# Mutating a minibinder against an ABC transporter ATP-binding protein

The target was an ABC transporter ATP-binding protein, or possibly one domain of it.

Target sequence: MSDHGHSHDHSHVQSSSGLPAAHAHPHRHDGEPTGDDHWIHVEHLHFRYPDGTEAIRGMDLHIARGEKVALLGPNGAGKSTLMLHLNGIHRPTHGSVHVAGMEVGDKTIGRIRAEVGLVFQDPDDQLFSPTVWEDVAFGPIHMGLDAAAVHDRVEAALAAVGALELANRPPMRLSIGQRKRVALATVLSMEPSVLVFDEPSAGLDPRGRRELIELLGTLRQTLIVSTHDLELARATFPRSIVIDGGRIVADAPTEQLLADKPLLLAHGLA

Starting binder sequence: MSKKEKLKKKLKKEAKKELKEFLKKFEEKKKELEENGGDPSEKIKLHLEKFEFQSEYRERMLEILAL

All structures and binding effects here were computed rather than measured, so they may be mistaken.

## The helices facing target F138 and D125

The first variant changed S to A at position 55, in the binder's second helix, where the serine only grazed target F138 and H142. It ranked about level with the starting design, which remained the incumbent, meaning the best design so far and the base for the next mutation. Alanine brushed the same two residues, suggesting that the serine hydroxyl had added little.

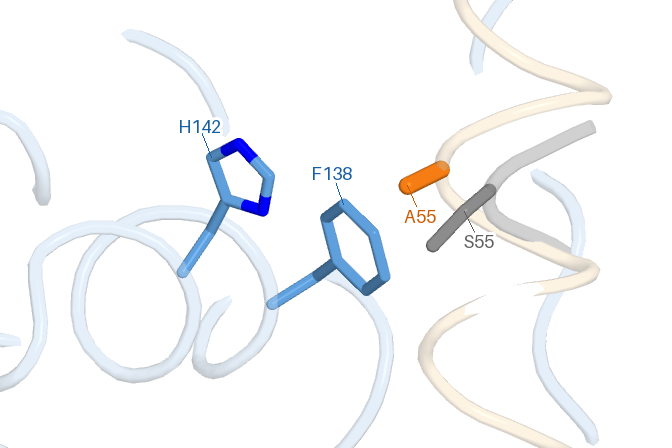
S to A at binder position 55 beside target F138 and H142, with the old side chain in gray, the new one in orange and target residues in blue. In every panel, a dashed line is a polar contact in that particular model; the description keeps to bonds found in a majority of the models.

In the first helix, K to E at position 16 replaced a lysine that lay against target D125 and formed a salt bridge with it. The predicted effect was strongly negative, and the lysine stayed. The variant could not be placed on the target with confidence, so there were no new contacts to inspect. Charge reversal was the likely cause, since it would both remove the salt bridge and bring one carboxylate up to another.

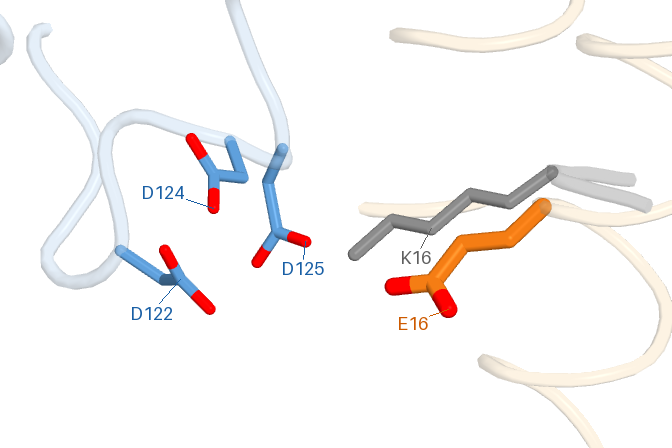
K to E at binder position 16, with target D122, D124 and D125.

One variant combined two mutations in the second helix, F to I at position 51 and E to A at position 59. Binder F51 had rested on target F138, I141 and H142, while binder E59 had paired with the positive charge of target R113. This variant ranked lower than the incumbent and was dropped. Its position on the target was uncertain. Losing a broad aromatic surface could have hurt, as could losing the salt bridge, but the paired change could not separate the two.

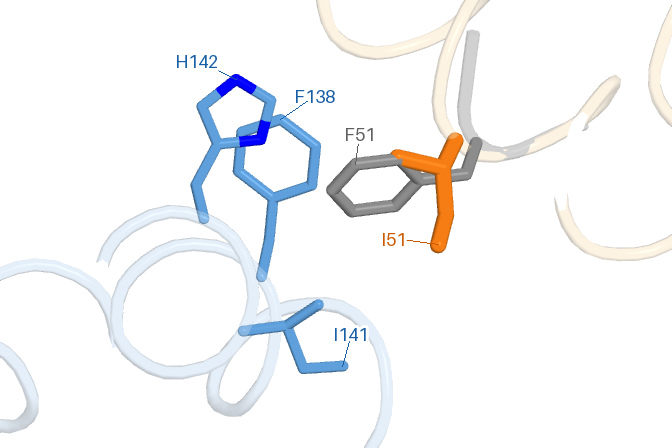
F to I at binder position 51, with target F138, I141 and H142.

## The C-terminal stretch of the second helix and the tail

L to H at position 65 altered a leucine that made hydrophobic contact with target L84 and F120. The mutation was predicted to stabilize the complex, and this variant became the incumbent. Histidine kept the contact with target F120, gave up the one with L84 and added a hydrogen bond to target D125. Elsewhere, binder K16 gained a salt bridge to target D122, binder Q54 a hydrogen bond to the backbone of target F128, and binder L62 a contact with target I89. Histidine probably suited this spot because it can lie against an aromatic ring while donating a hydrogen bond to a nearby acid, which leucine cannot do.

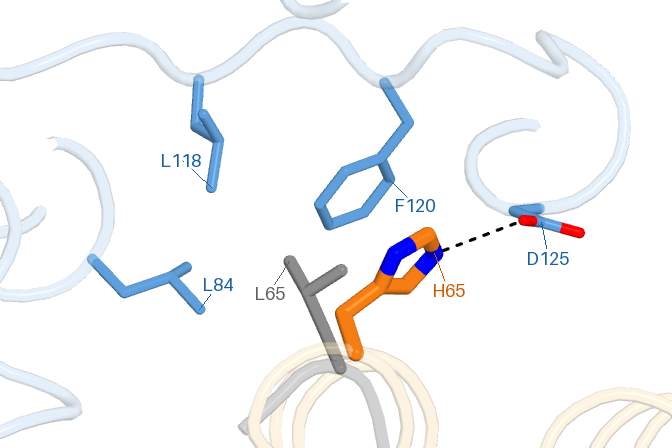
L to H at binder position 65, with target L84, L118, F120 and D125.

At the binder's last residue, just past the helix, L to I at position 67 reshaped a side chain that had only a glancing contact with target Y49. The predicted effect was neutral, so leucine was retained. Isoleucine met target Y49 just as lightly, and with so little contact the branching of the side chain apparently made no difference.

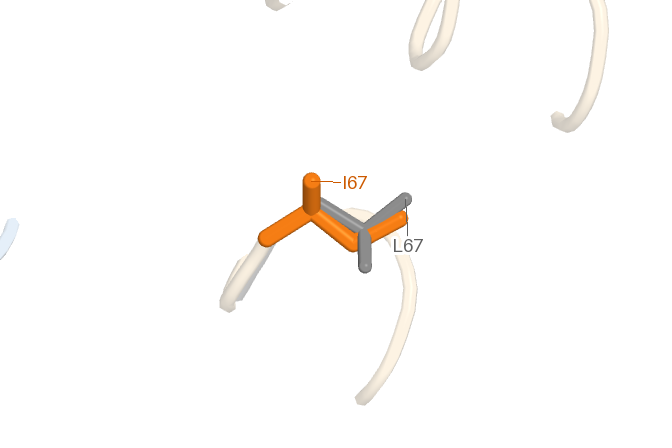
L to I at binder position 67, with no target residue near enough to be drawn.

Back in the helix, R to S at position 58 shortened an arginine that lay across target F128 and F138 in the incumbent. The ranking hardly moved, and the arginine was kept. Serine still touched target F128 but no longer reached F138, and a salt bridge appeared between binder K4 and target D51. Either the long arginine side chain contributed little, or the new charge pair made up for its loss.

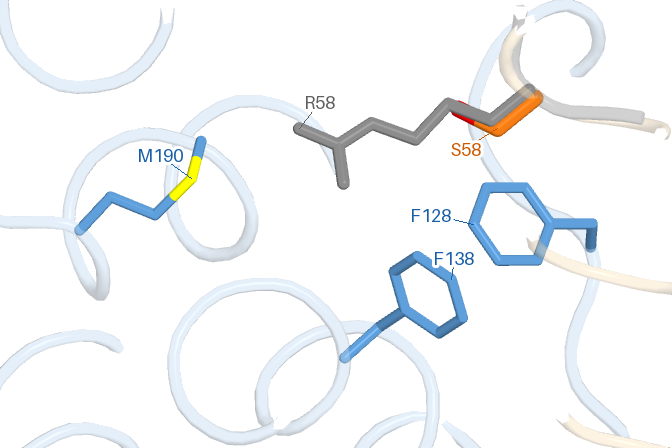
R to S at binder position 58, with target F128, F138 and M190.

H to W at position 65 replaced the histidine that sat on target F120 and hydrogen-bonded to target D125. This variant ranked far lower, leaving the incumbent in place. Tryptophan contacted target M83, L84, L118, F120 and D198, and made its hydrogen bond to D198 instead of D125. Binder L62 picked up target F120, but binder R58 lost target F128 and binder A66 lost target I89. The larger ring may have shifted the helix as well as giving up the bond to target D125. A residue can touch more of the target while the design as a whole fits less well.

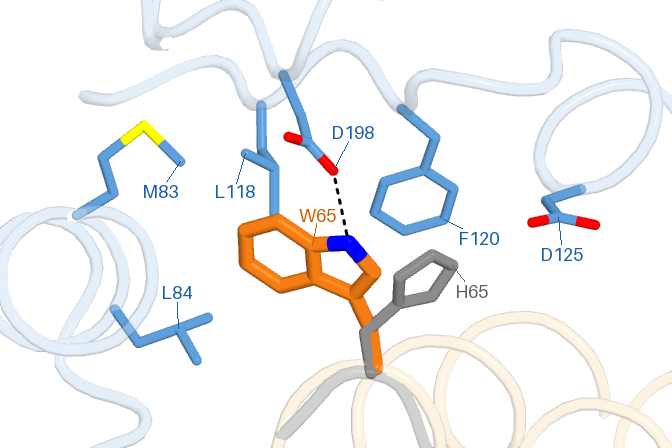
H to W at binder position 65, with target M83, L84, L118, F120, D125 and D198.

L to E at position 67 put an acid in place of the terminal leucine that skimmed target Y49. It was predicted to destabilize the complex and was not carried forward. Glutamate made the same faint contact, while binder L62 gained target F120 and binder R58 lost target F128. These contacts did not clearly explain the result. Since isoleucine had been tolerated here, the added negative charge or the loss of hydrophobic character may have been responsible.

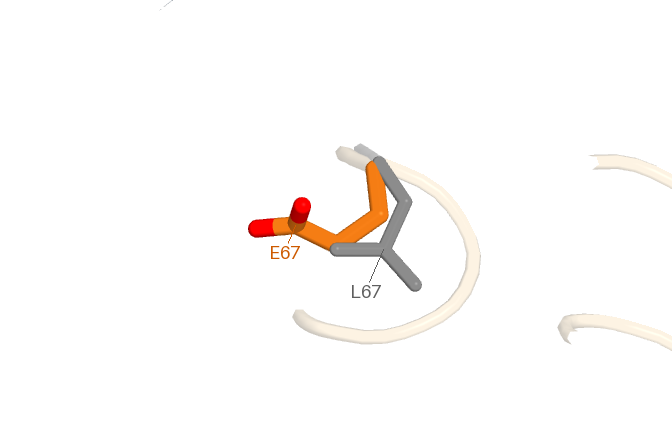
L to E at binder position 67, with no target residue close enough to show.

## Along the second helix, in and beside the interface

H to F at position 47 changed a residue earlier in the second helix that had no consistent contact with the target. The predicted effect was positive, and the variant took over as the incumbent, carrying both F47 and H65. Phenylalanine made no lasting target contact either, so the interface offered no explanation. Better packing within the binder was one possibility, though only a guess.

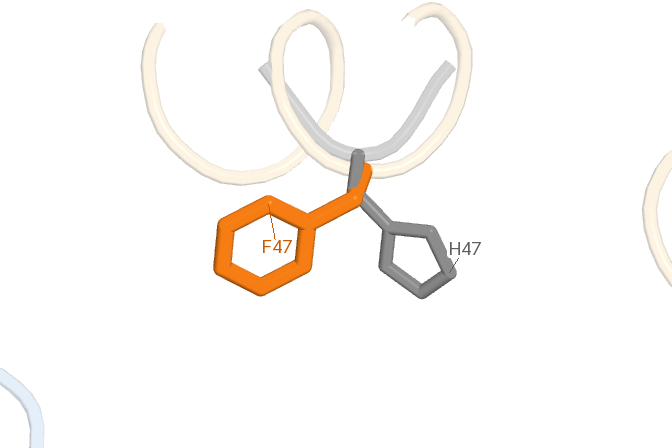
H to F at binder position 47, with no target residue within drawing range.

S to A at position 55 was then tried on this incumbent, where the serine still sat at the fringe of target F138 and H142. The two designs ranked about the same, and serine stayed. Alanine again made only marginal contact with those residues, consistent with either small side chain being adequate.

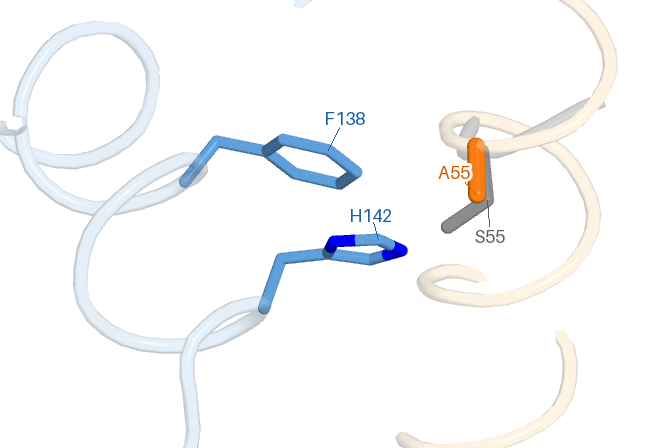
S to A at binder position 55, next to target F138 and H142.

The next mutation, L to R at position 62, replaced a leucine that leaned on target I89. It was predicted to destabilize the complex severely and was discarded. Arginine still touched target I89, but it also pressed against target R113, bringing two positive charges together, and binder A66 lost its contact with target I89. Repulsion was the likely problem, perhaps compounded by the cost of placing a charged group against a hydrophobic surface.

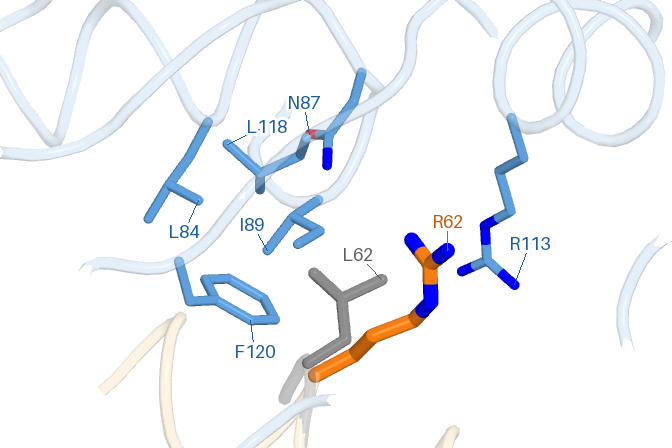
L to R at binder position 62, with target L84, N87, I89, R113, L118 and F120.

## Around the target's F128 loop

Y to I at position 57 came together with M to Q at position 61. Binder Y57 had lain against target F128, and binder M61 against target D125. The pair ranked below the incumbent, and neither mutation was kept. Both new side chains contacted target F128, so position 61 no longer covered target D125. Binder R58 gained a salt bridge to target D135, but binder K16 lost its packing against target D125 and its salt bridges to both D122 and D125. Disengaging that lysine was a plausible cause, in line with the earlier charge reversal, although neither mutation could be singled out.

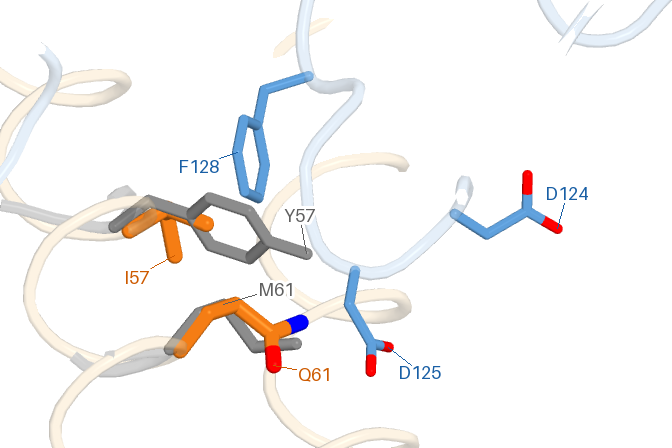
Y to I at binder position 57 and M to Q at position 61, with target D124, D125 and F128.

Another variant changed both helices, with L to W at position 23 and Q to L at position 54. Binder L23 had scarcely reached target F128. Binder Q54 had contacted target F128 and F138, with hydrogen bonds to the F128 backbone and to target S129. The variant ranked higher and became the incumbent, adding both mutations to F47 and H65.

Binder W23 now hydrogen-bonded to the backbone of target F128 and lay against target S129 and P130, while binder L54 kept the contacts with both phenylalanines. Binder S55 gained a hydrogen bond to target H142, and the salt bridge between binder K50 and target E134 disappeared. The mutations may have complemented each other, with tryptophan taking over the backbone bond and leucine offering the rings a more hydrophobic partner. Neither was tried alone, so the credit belonged to the pair.

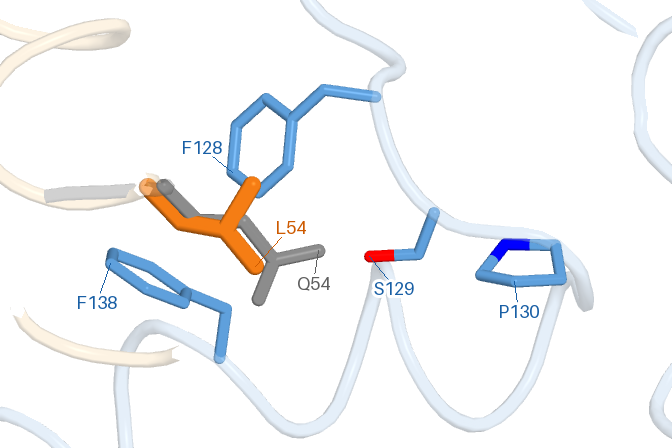
Q to L at binder position 54, with target F128, S129, P130 and F138.

## The binder's two ends and the patch at target F138

A to T at position 66 enlarged an alanine that sat against target I89 and used its backbone to hydrogen-bond to target H90. The predicted effect was negative by a wide margin, so alanine remained. Threonine touched target L84, I89 and H90, but the backbone hydrogen bond was gone, as was the bond from binder S55 to target H142. The site probably had little room for a branched side chain, and threonine is also less favorable in a helix than alanine.

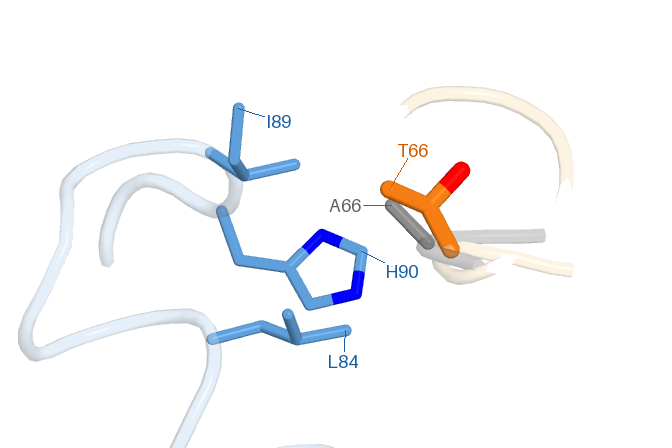
A to T at binder position 66, with target L84, I89 and H90.

Near the binder's other end, K to R at position 6 exchanged a first-helix lysine that had no persistent contact with the target. The ranking was essentially unchanged, and the incumbent stood. Arginine found no regular partner either, and keeping the same charge away from the interface presumably altered little.

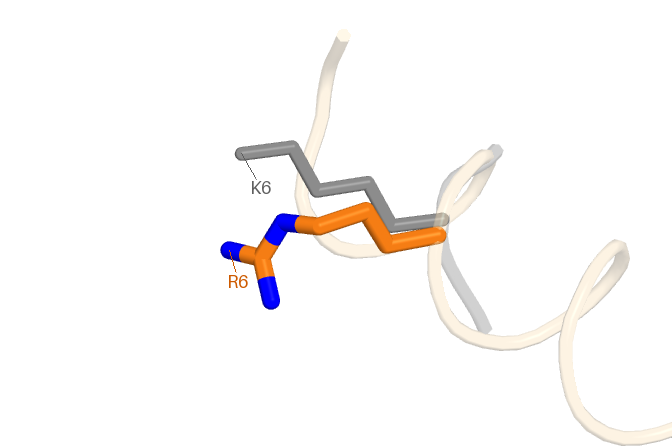
K to R at binder position 6, with no target residue close enough to appear.

S to A at position 55 came up again, this time removing a hydroxyl from a serine that was hydrogen-bonded to target H142. The predicted effect was negligible, and serine was retained. Alanine lost the bond and only brushed target F138 and H142. The bond was apparently worth little, perhaps because water could satisfy the same groups about as well.

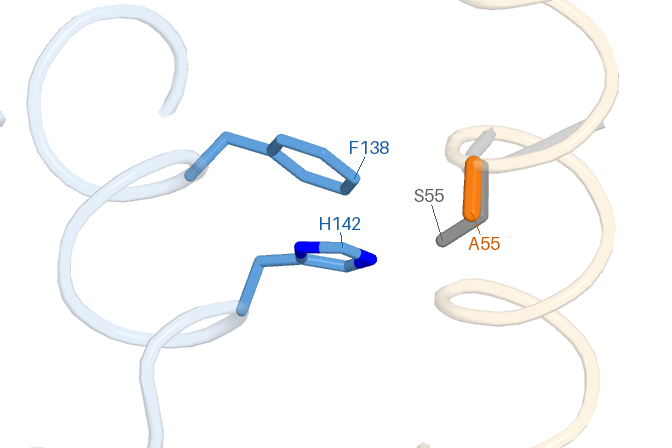
S to A at binder position 55, shown with target F138 and H142.

L to G at position 54 removed the side chain that lay against target F128 and F138. This variant ranked lower, and leucine was kept. Glycine hardly reached either ring, and the return of the salt bridge from binder K50 to target E134 did not compensate. Both glutamine and leucine had filled this space, so lost packing was a likely cause, along with glycine's tendency to loosen a helix.

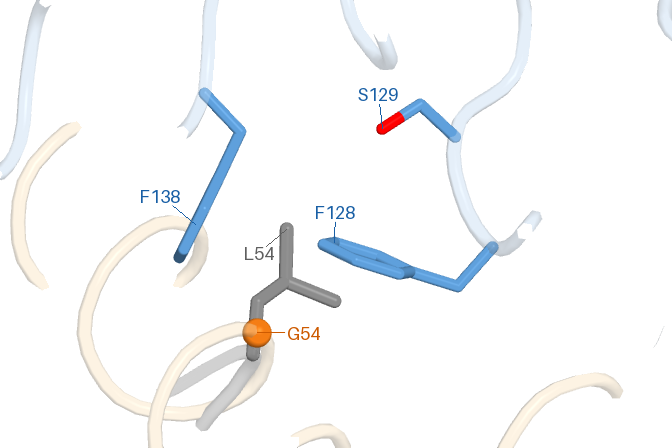
L to G at binder position 54, with target F128, S129 and F138.

## The interface as a whole

The best design overall carried L to W at position 23, H to F at position 47, Q to L at position 54 and L to H at position 65. It ranked far higher than the starting design, and its interface was predicted with confidence.

Final binder sequence: MSKKEKLKKKLKKEAKKELKEFWKKFEEKKKELEENGGDPSEKIKLFLEKFEFLSEYRERMLEIHAL

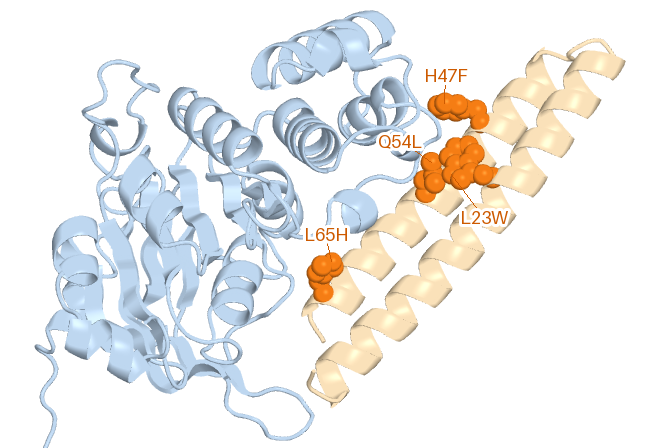
The whole final complex, with the target in pale blue, the binder in pale orange and the side chains that differ from the start as orange spheres.

The predictions favored a binder that covered target F128 and F138 with hydrophobic or aromatic side chains. Binder L19, F51, L54 and Y57 supplied that cover, and W23, introduced together with L54, added a hydrogen bond to the target's loop backbone. Around target D125, they favored positive charge and hydrogen-bond donors: lysine at binder position 16, accompanied by K12, and a compact polar ring at position 65 that could also rest on target F120. Near target I89 and H90, the preferred residues were an uncharged, hydrophobic leucine at binder position 62 and a small alanine at 66, with binder E59 pairing with nearby target R113. Phenylalanine was favored at binder position 47 without a clear interface role, while positions 6, 55 and 58 tolerated the substitutions tried.

The predictions argued against like charges facing each other, as with an acid at binder position 16 or an arginine at 62. They also disfavored extra bulk at 65 or 66, glycine at 54, an acid at 67, and the paired mutations that removed the aromatic rings at 51 or 57. Overall, they favored side chains that matched the local charge and covered the target's hydrophobic surfaces without crowding the end of the binder's second helix.